Nanobody design against the exodeoxyribonuclease 7 small subunit from Lentisphaerota

Target sequence: MPIDPEYLKSLEQCRFEECLNKLDAIVREMESGNVPLEDMIHKFEEGSAIASICHKKLNSLKQKIEMLQPGREAAAGPVEPGSN

Starting nanobody, numbered sequentially along the chain: QVQLVESGGGSVQAGGSLRLSCAASGVTDFIIRMGWFRQAPGKQREFVAAIAILSGSPYYADSVKGRFTITRDNAKNTMYLQMDSLKPEDTAVYYCNALAIDSGGGLAFYWGQGTQVTVSS

Modelled complex:
């Protein structure tokens, strides 16, 4: 079953943290062991779509951070790859 | 990409405790969650516990709730699983897992090599 376009549109409008929480929820369902094989494919497709949206949001945040440092050449500074 | 290394497995008598560690290195992806799964001989791998990286909220399988505690050390990129009141049915290979968004925007699942936990009656 194809992913609802209105659902995807709503994800693009939500906060990054909300989008990550939805991705985590999909993955937890897939890991439950209770999902039929046909539904597993749909959950993986949904998770992949959410991951793509999260990636766009992450790149937008990185771009905004770079704009807050005008006049500096790119220095090899730490990028926050994880929130540890 | 991410490399995961487990440690802390071993043998213990029922009622005993063990603490597992999972160190993440080579972290170039955006990790969103780390966790533990286990696989007993002849059984499917099952979820044990996980911790969401942004919120720090832990999640547990019903079978370990109240006995196991998952934590993380932000400074060391290390996750821990404290296992108390161990039972023979906890005997399994324990795998560290990380869920991340890779540089291409895809989902990436990373797994460690596994560490054996054996609980004797």
């Amino acid at each position: 079953m194809p992913i609802d376009p209105e659902y995807l549109k709503s994800l693009e409008q939500c906060r990054f943290e909300e989008c990550l929480n939805k991705l985590d929820a999909i993955v937890r369902e897939m890991e439950s062991g209770n999902v039929p094989l046909e539904d597993m494919i749909h959950k993986f497709e949904e998770g992949s779509a959410i991951a793509s949206i999260c990636h766009k949001k992450l790149n937008s945040l990185k771009q905004k951070i770079e704009m807050l440092q005008p006049g500096r050449e790119a220095a090899a500074g730490p990028v926050e790859p994880g929130s540890n | 990409q991410v490399q995961l290394v487990e440690s802390g497995g071993g043998s213990v008598q029922a009622g005993g405790s063990l603490r597992l560690s999972c160190a993440a290195s080579g972290v170039t992806d955006f990790i969103i969650r780390m966790g533990w799964f286990r696989q007993a001989p002849g059984k499917q791998r099952e979820f044990v516990a996980a911790i969401a990286i942004l919120s720090g909220s832990p999640y547990y399988a019903d079978s370990v709730k109240g006995r196991f505690t998952i934590t993380r050390d932000n400074a060391k990129n290390t996750m821990y699983l404290q296992m108390d009141s161990l039972k023979p049915e906890d005997t399994a290979v324990y795998y560290c897992n990380a869920l991340a968004i890779d540089s291409g925007g895809g989902l990436a699942f990373y797994w460690g090599q596994g560490t054996q936990v054996t609980v004797s009656s």

Every structure and every change in binding described here is a computed prediction rather than a measurement.

Round 1. The p.Ala52Lys variant is predicted to gain affinity for the target. Ala52, in the binder's CDR2, has no stable partner, whereas lysine hydrogen-bonds to target Asn21. That bond may outweigh both the nearby positive charge of target Arg28 and the loss of binder Arg33's salt bridge to target Asp24. The variant becomes the incumbent, the best design so far.

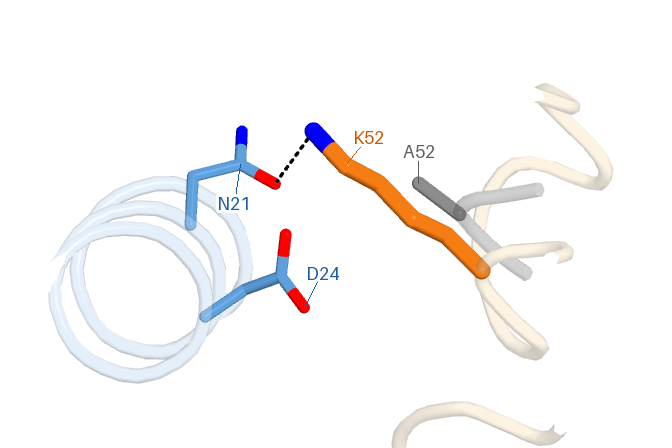
p.Ala52Lys beside target Asn21 and Asp24, with the old side chain gray, the new one orange and target residues blue. In every panel, a dashed line is a polar contact in that particular model; the text goes by what most predictions agree on, which may be fewer bonds.

Round 2. The predicted effect of p.Phe30Leu + p.Ser55Asn + p.Ile101Val + p.Gly106Ser on binding, judged against the incumbent, is a large reduction. No reliable complex emerges. In the incumbent, Phe30 of CDR1 covers target Phe16, Leu20 and Leu58, while Ile101 of CDR3 meets target Leu23, Cys54 and His55. Shrinking both may weaken hydrophobic packing, but no single replacement can be blamed.

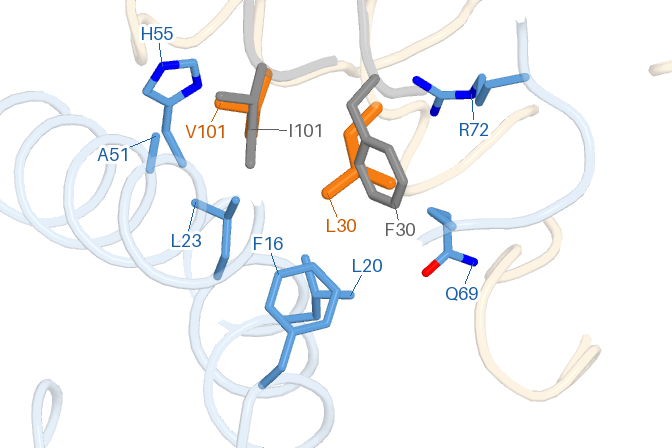
p.Phe30Leu and p.Ile101Val near target Phe16, Leu20, Leu23, Ala51 and His55.

Round 3. Here the binder carries p.Arg33Asn + p.Leu54Ser + p.Ile101Arg + p.Leu107Ala, and is predicted to underperform the incumbent by far. Its placement is uncertain. The set removes Arg33's salt bridge to target Glu31, and puts a charge at 101 and a mere methyl at 107, where both original side chains lie against target Leu23. Any of these could be costly.

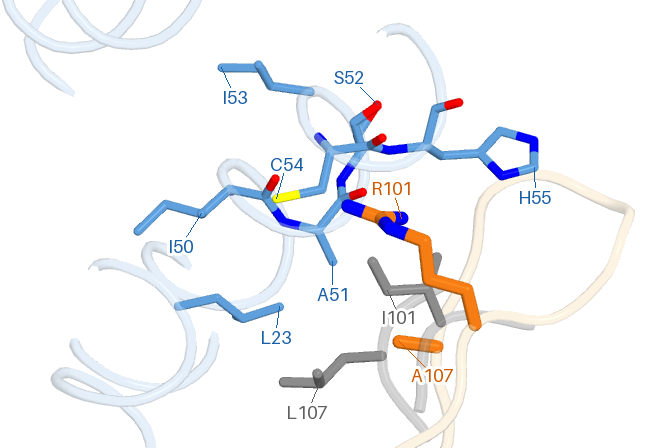
p.Ile101Arg and p.Leu107Ala laid onto the earlier pose, near target Leu23, Ala51, Cys54 and His55.

Round 4. Introduced into the incumbent, p.Leu99Thr produces a gain in predicted binding. Both side chains at this CDR3 position touch target Val27. With threonine, binder Arg33 also reaches Val27 and recovers its salt bridge to target Asp24, so the smaller residue may give the arginine room. Thr99 is carried forward.

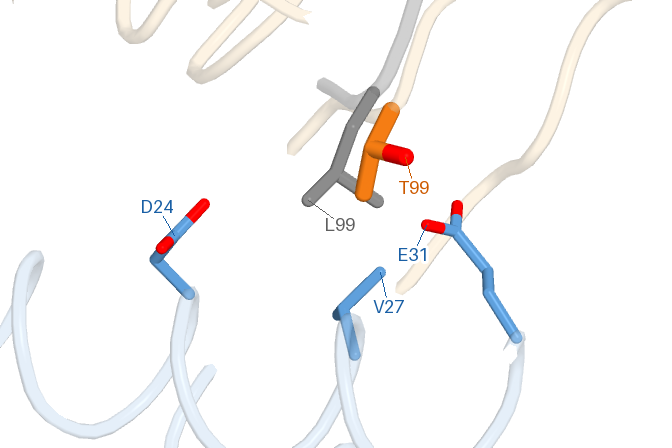
p.Leu99Thr with target Asp24, Val27 and Glu31.

Round 5. The p.Leu54Val variant is expected to gain affinity. Valine, like leucine, rests against target Glu17 and Leu20 from CDR2, and binder Arg33 actually gives up its Asp24 salt bridge and Val27 contact. The contacts do not explain the gain. Val54 joins the incumbent.

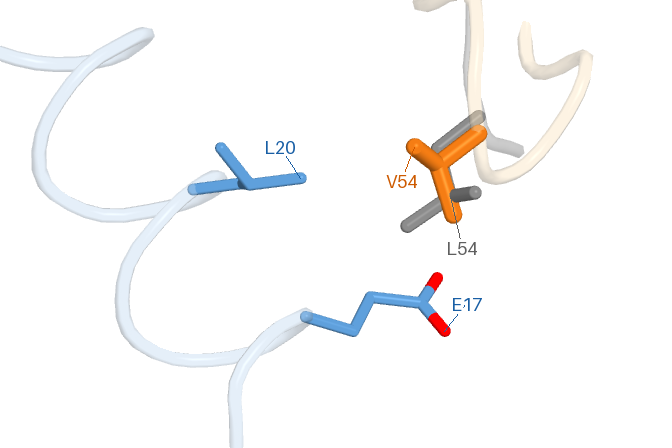
p.Leu54Val with target Glu17 and Leu20.

Round 6. The computed effect of p.Arg33Lys + p.Thr99Phe + p.Ser103Gln + p.Gly105Ile on binding is a large reduction. Lys33 pairs with target Asp24 and Glu31, and Phe99 reaches target Val27 and Glu31. However, CDR3 loses its backbone hydrogen bonds from position 103 to target His55 and from 105 to target Ser52. Replacing glycine with a branched residue may distort the loop, though this is not tested alone.

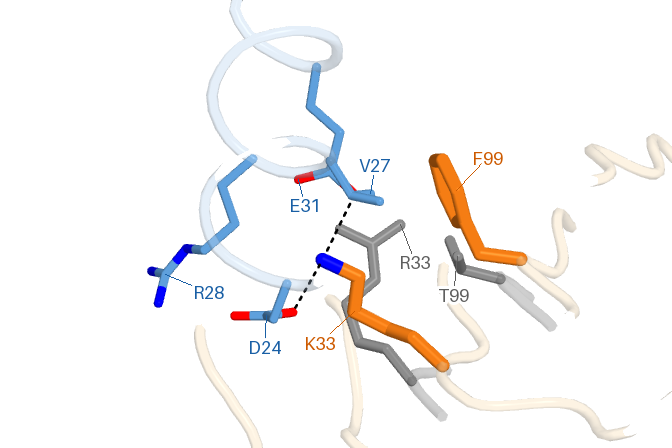
p.Arg33Lys and p.Thr99Phe with target Asp24, Val27, Arg28 and Glu31.

Round 7. Carrying p.Phe30Ile + p.Ile32Thr + p.Ser55Val + p.Ser103Asp, the binder underperforms the incumbent in predicted binding. In CDR1, Ile30 retains target Leu58 but loses Phe16 and Leu20, and Thr32 retains target Leu20 but loses Leu23. Val55 remains peripheral, and Asp103 preserves the backbone bond to target His55. Thinner hydrophobic coverage is a plausible cause.

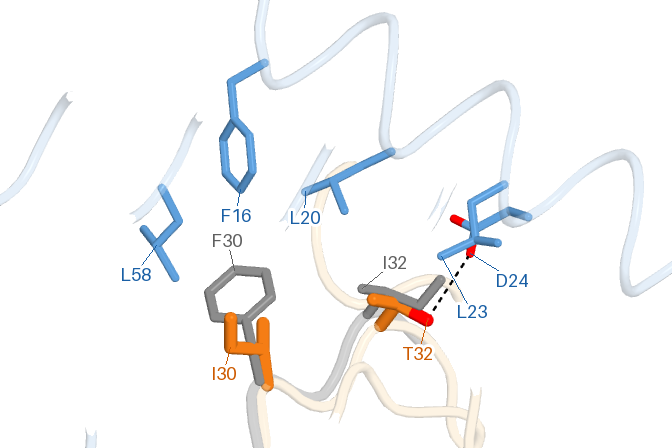
p.Phe30Ile and p.Ile32Thr with target Phe16, Leu20, Leu23, Asp24 and Leu58.

Round 8. Introduced together, p.Lys52Ser + p.Gly104Arg produce a predicted gain in binding. Serine removes the binder's positive charge near target Arg28, and binder Arg33 regains target Asp24 and Val27. Arg104, like the glycine before it, only grazes target His55. Relief of repulsion is a reasonable inference, but the two replacements are not separated. Both are carried forward.

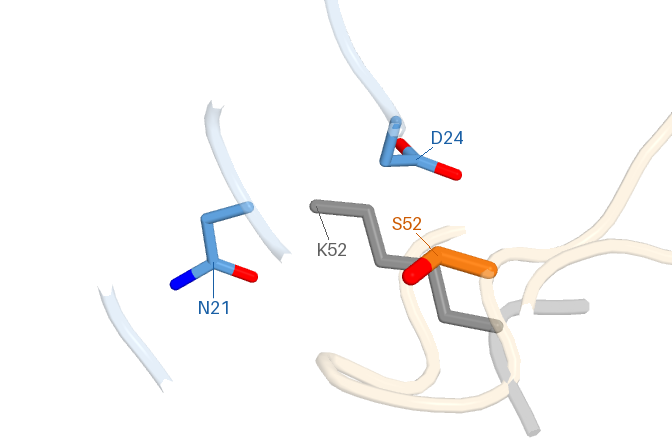
p.Lys52Ser with target Asn21 and Asp24.

Round 9. The p.Phe30Leu variant is predicted to keep roughly the incumbent's affinity. Leucine only brushes target Phe16, Leu20 and Leu58, which phenylalanine covers closely. The aromatic ring thus appears dispensable here, and this replacement alone is unlikely to account for round 2. The incumbent keeps Phe30.

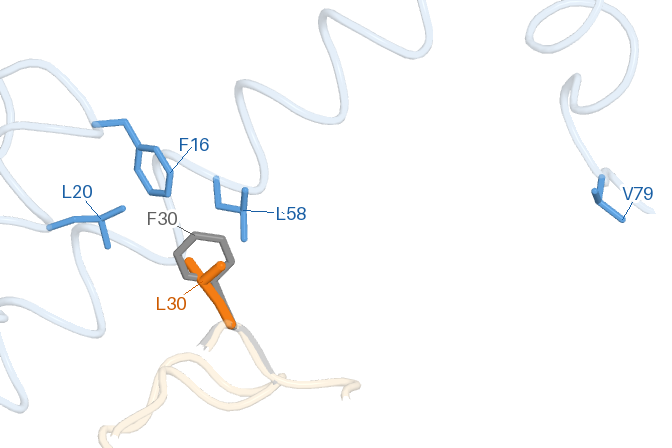
p.Phe30Leu with target Phe16, Leu20, Leu58 and Val79.

Round 10. The effect of p.Thr99Leu + p.Ile101Leu on modelled binding is a large reduction. The complex cannot be placed with confidence. The incumbent's Thr99 touches target Val27, and its Ile101 touches target Leu23 and His55. Because earlier designs dock with Leu99, suspicion falls on the altered branching at 101, or on the combination.

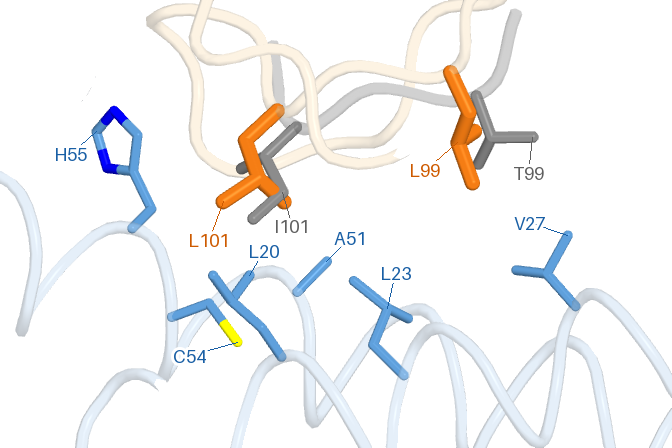
p.Thr99Leu and p.Ile101Leu with target Leu20, Leu23, Val27, Ala51, Cys54 and His55.

Round 11. With p.Asn97His, the binder approximately matches the incumbent in predicted binding. Either residue, at the base of CDR3, makes only glancing contact with target Glu31, which probably explains the indifference. Asn97 stays.

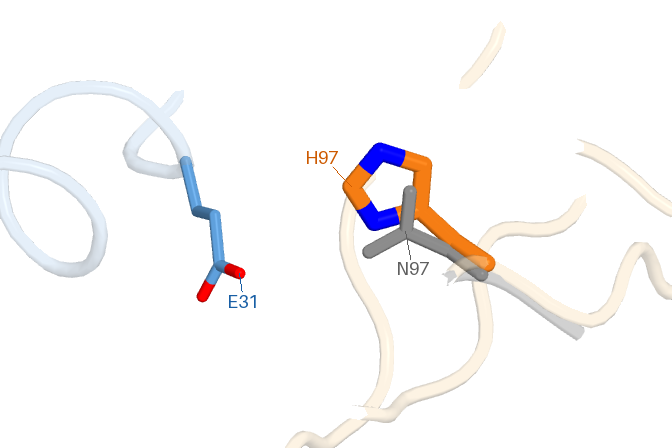
p.Asn97His with target Glu31.

Round 12. Introduced into the incumbent, p.Phe30Leu + p.Ile53Lys + p.Tyr59Leu + p.Ser103Thr produce a gain in computed binding. Leu30 again makes light contact, Lys53 has no steady partner, and Thr103 keeps the backbone bond to target His55. Leu59 lies along target Arg28 without tyrosine's hydrogen bond. Meanwhile, binder Ser52 forms a hydrogen bond to target Asp24, and binder Val54 settles against target Asn21 and Asp24. A better-seated CDR2 may explain the gain, which belongs to the whole set. All four are carried forward.

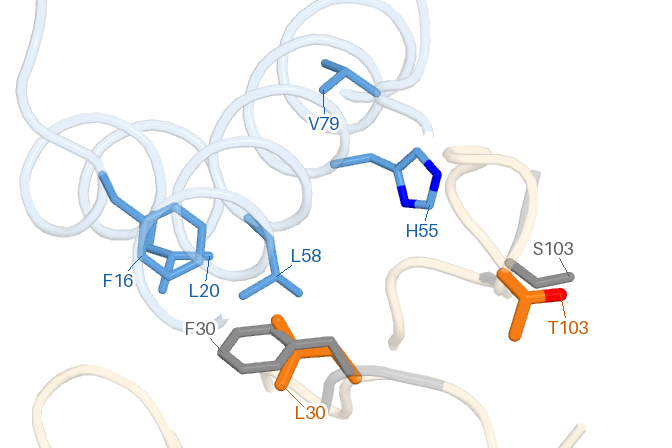
p.Phe30Leu and p.Ser103Thr with target Phe16, Leu20, His55, Leu58 and Val79.

Round 13. The p.Ser52Arg + p.Leu59Tyr + p.Thr99Leu + p.Arg104Gly variant is predicted to lose much of its affinity. No dependable binding mode appears. Three replacements restore starting residues, while the new arginine displaces the serine that bonds to target Asp24 and could bring positive charge back near target Arg28. Their separate effects are unknown.

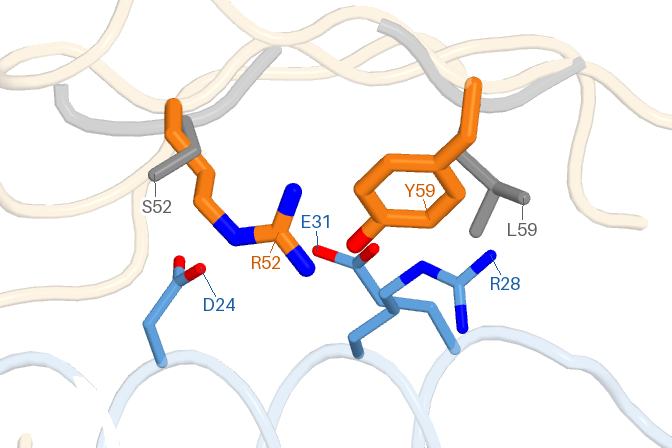
p.Ser52Arg and p.Leu59Tyr laid onto the earlier pose, with target Asp24, Arg28 and Glu31.

Round 14. The predicted effect of p.Asp102Asn on binding is about neutral. Both residues at this CDR3 position merely skim target His55, so the negative charge seems to contribute little. The incumbent keeps Asp102.

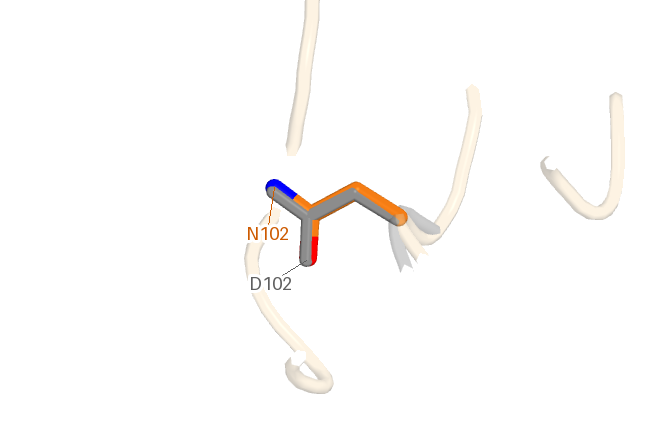
p.Asp102Asn, with no target residue close enough to be drawn.

Round 15. Bearing p.Leu30Met + p.Arg33His + p.Ser55Trp + p.Leu107Val, the binder is expected to underperform the incumbent by a wide margin. Its position on the target is unresolved. Histidine, shorter and mostly uncharged, is unlikely to bridge target Asp24 and Glu31 as Arg33 does. Valine may fall short of the patch that Leu107 fills, formed by target Leu23, Phe44, Gly47 and Ala51. Positions 30 and 55 make only light contact beforehand, but cannot be excluded as causes.

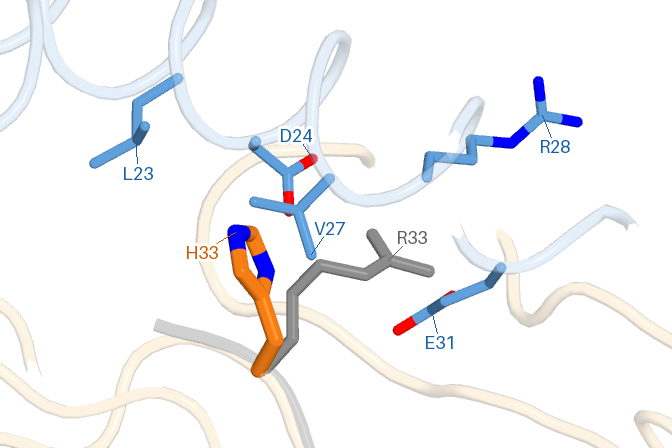
p.Arg33His laid onto the earlier pose, with target Leu23, Asp24, Val27, Arg28 and Glu31.

Round 16. Introduced alone, p.Ser52His produces a large loss in predicted binding. The model finds no convincing complex. The serine hydroxyl that bonds to target Asp24 is gone, and a rigid ring may not fit in its place. Bulk alone is an incomplete explanation, since flexible lysine improves on alanine here in round 1.

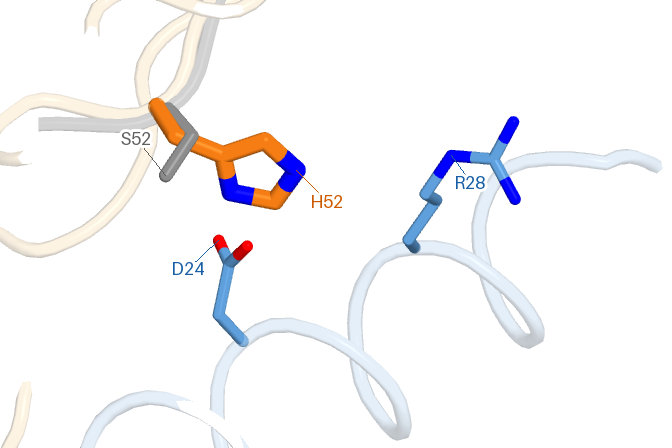
p.Ser52His laid onto the earlier pose, with target Asp24 and Arg28.

The best design overall is that of round 12, predicted to bind far better than the starting nanobody and with a confidently modelled interface. Relative to the start, it carries p.Phe30Leu + p.Ala52Ser + p.Ile53Lys + p.Leu54Val + p.Tyr59Leu + p.Leu99Thr + p.Ser103Thr + p.Gly104Arg.

Final sequence: QVQLVESGGGSVQAGGSLRLSCAASGVTDLIIRMGWFRQAPGKQREFVAAISKVSGSPLYADSVKGRFTITRDNAKNTMYLQMDSLKPEDTAVYYCNATAIDTRGGLAFYWGQGTQVTVSS

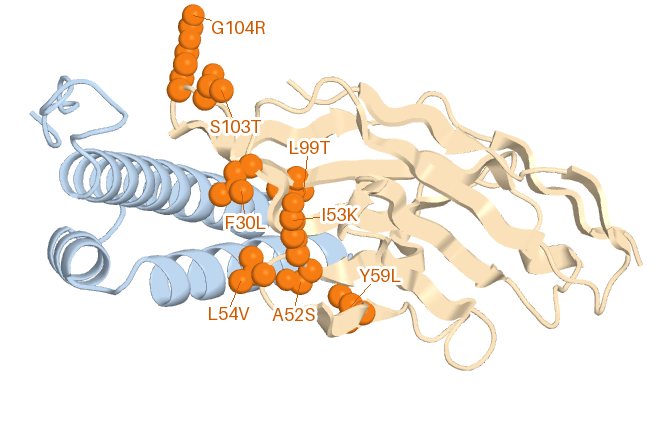
The final complex, with the target pale blue, the binder pale orange and side chains that differ from the start as orange spheres.

What does this target want from a binder? The predictions favor aliphatic side chains on its helical face: binder Ile32, Ile101 and Leu107 around target Leu23, with Phe109 joining Leu107 against target Phe44. Along the charged flank, they favor Arg33 bridging target Asp24 and Glu31, a small hydrogen-bonding serine at 52, and compact Val54 and Thr99 against target Leu20 and Val27, respectively. They also favor keeping the CDR3 backbone bonded to target His55 and Ser52, with a small residue at binder position 103 and glycine at 105.

Binder positions 30, 97 and 102 tolerate the single replacements tried. The clearest thing to avoid is histidine at binder position 52. Every variant that alters Arg33, Ile101, Gly105 or Leu107 is also predicted to bind far worse, so these are best preserved, although each is changed only in combination.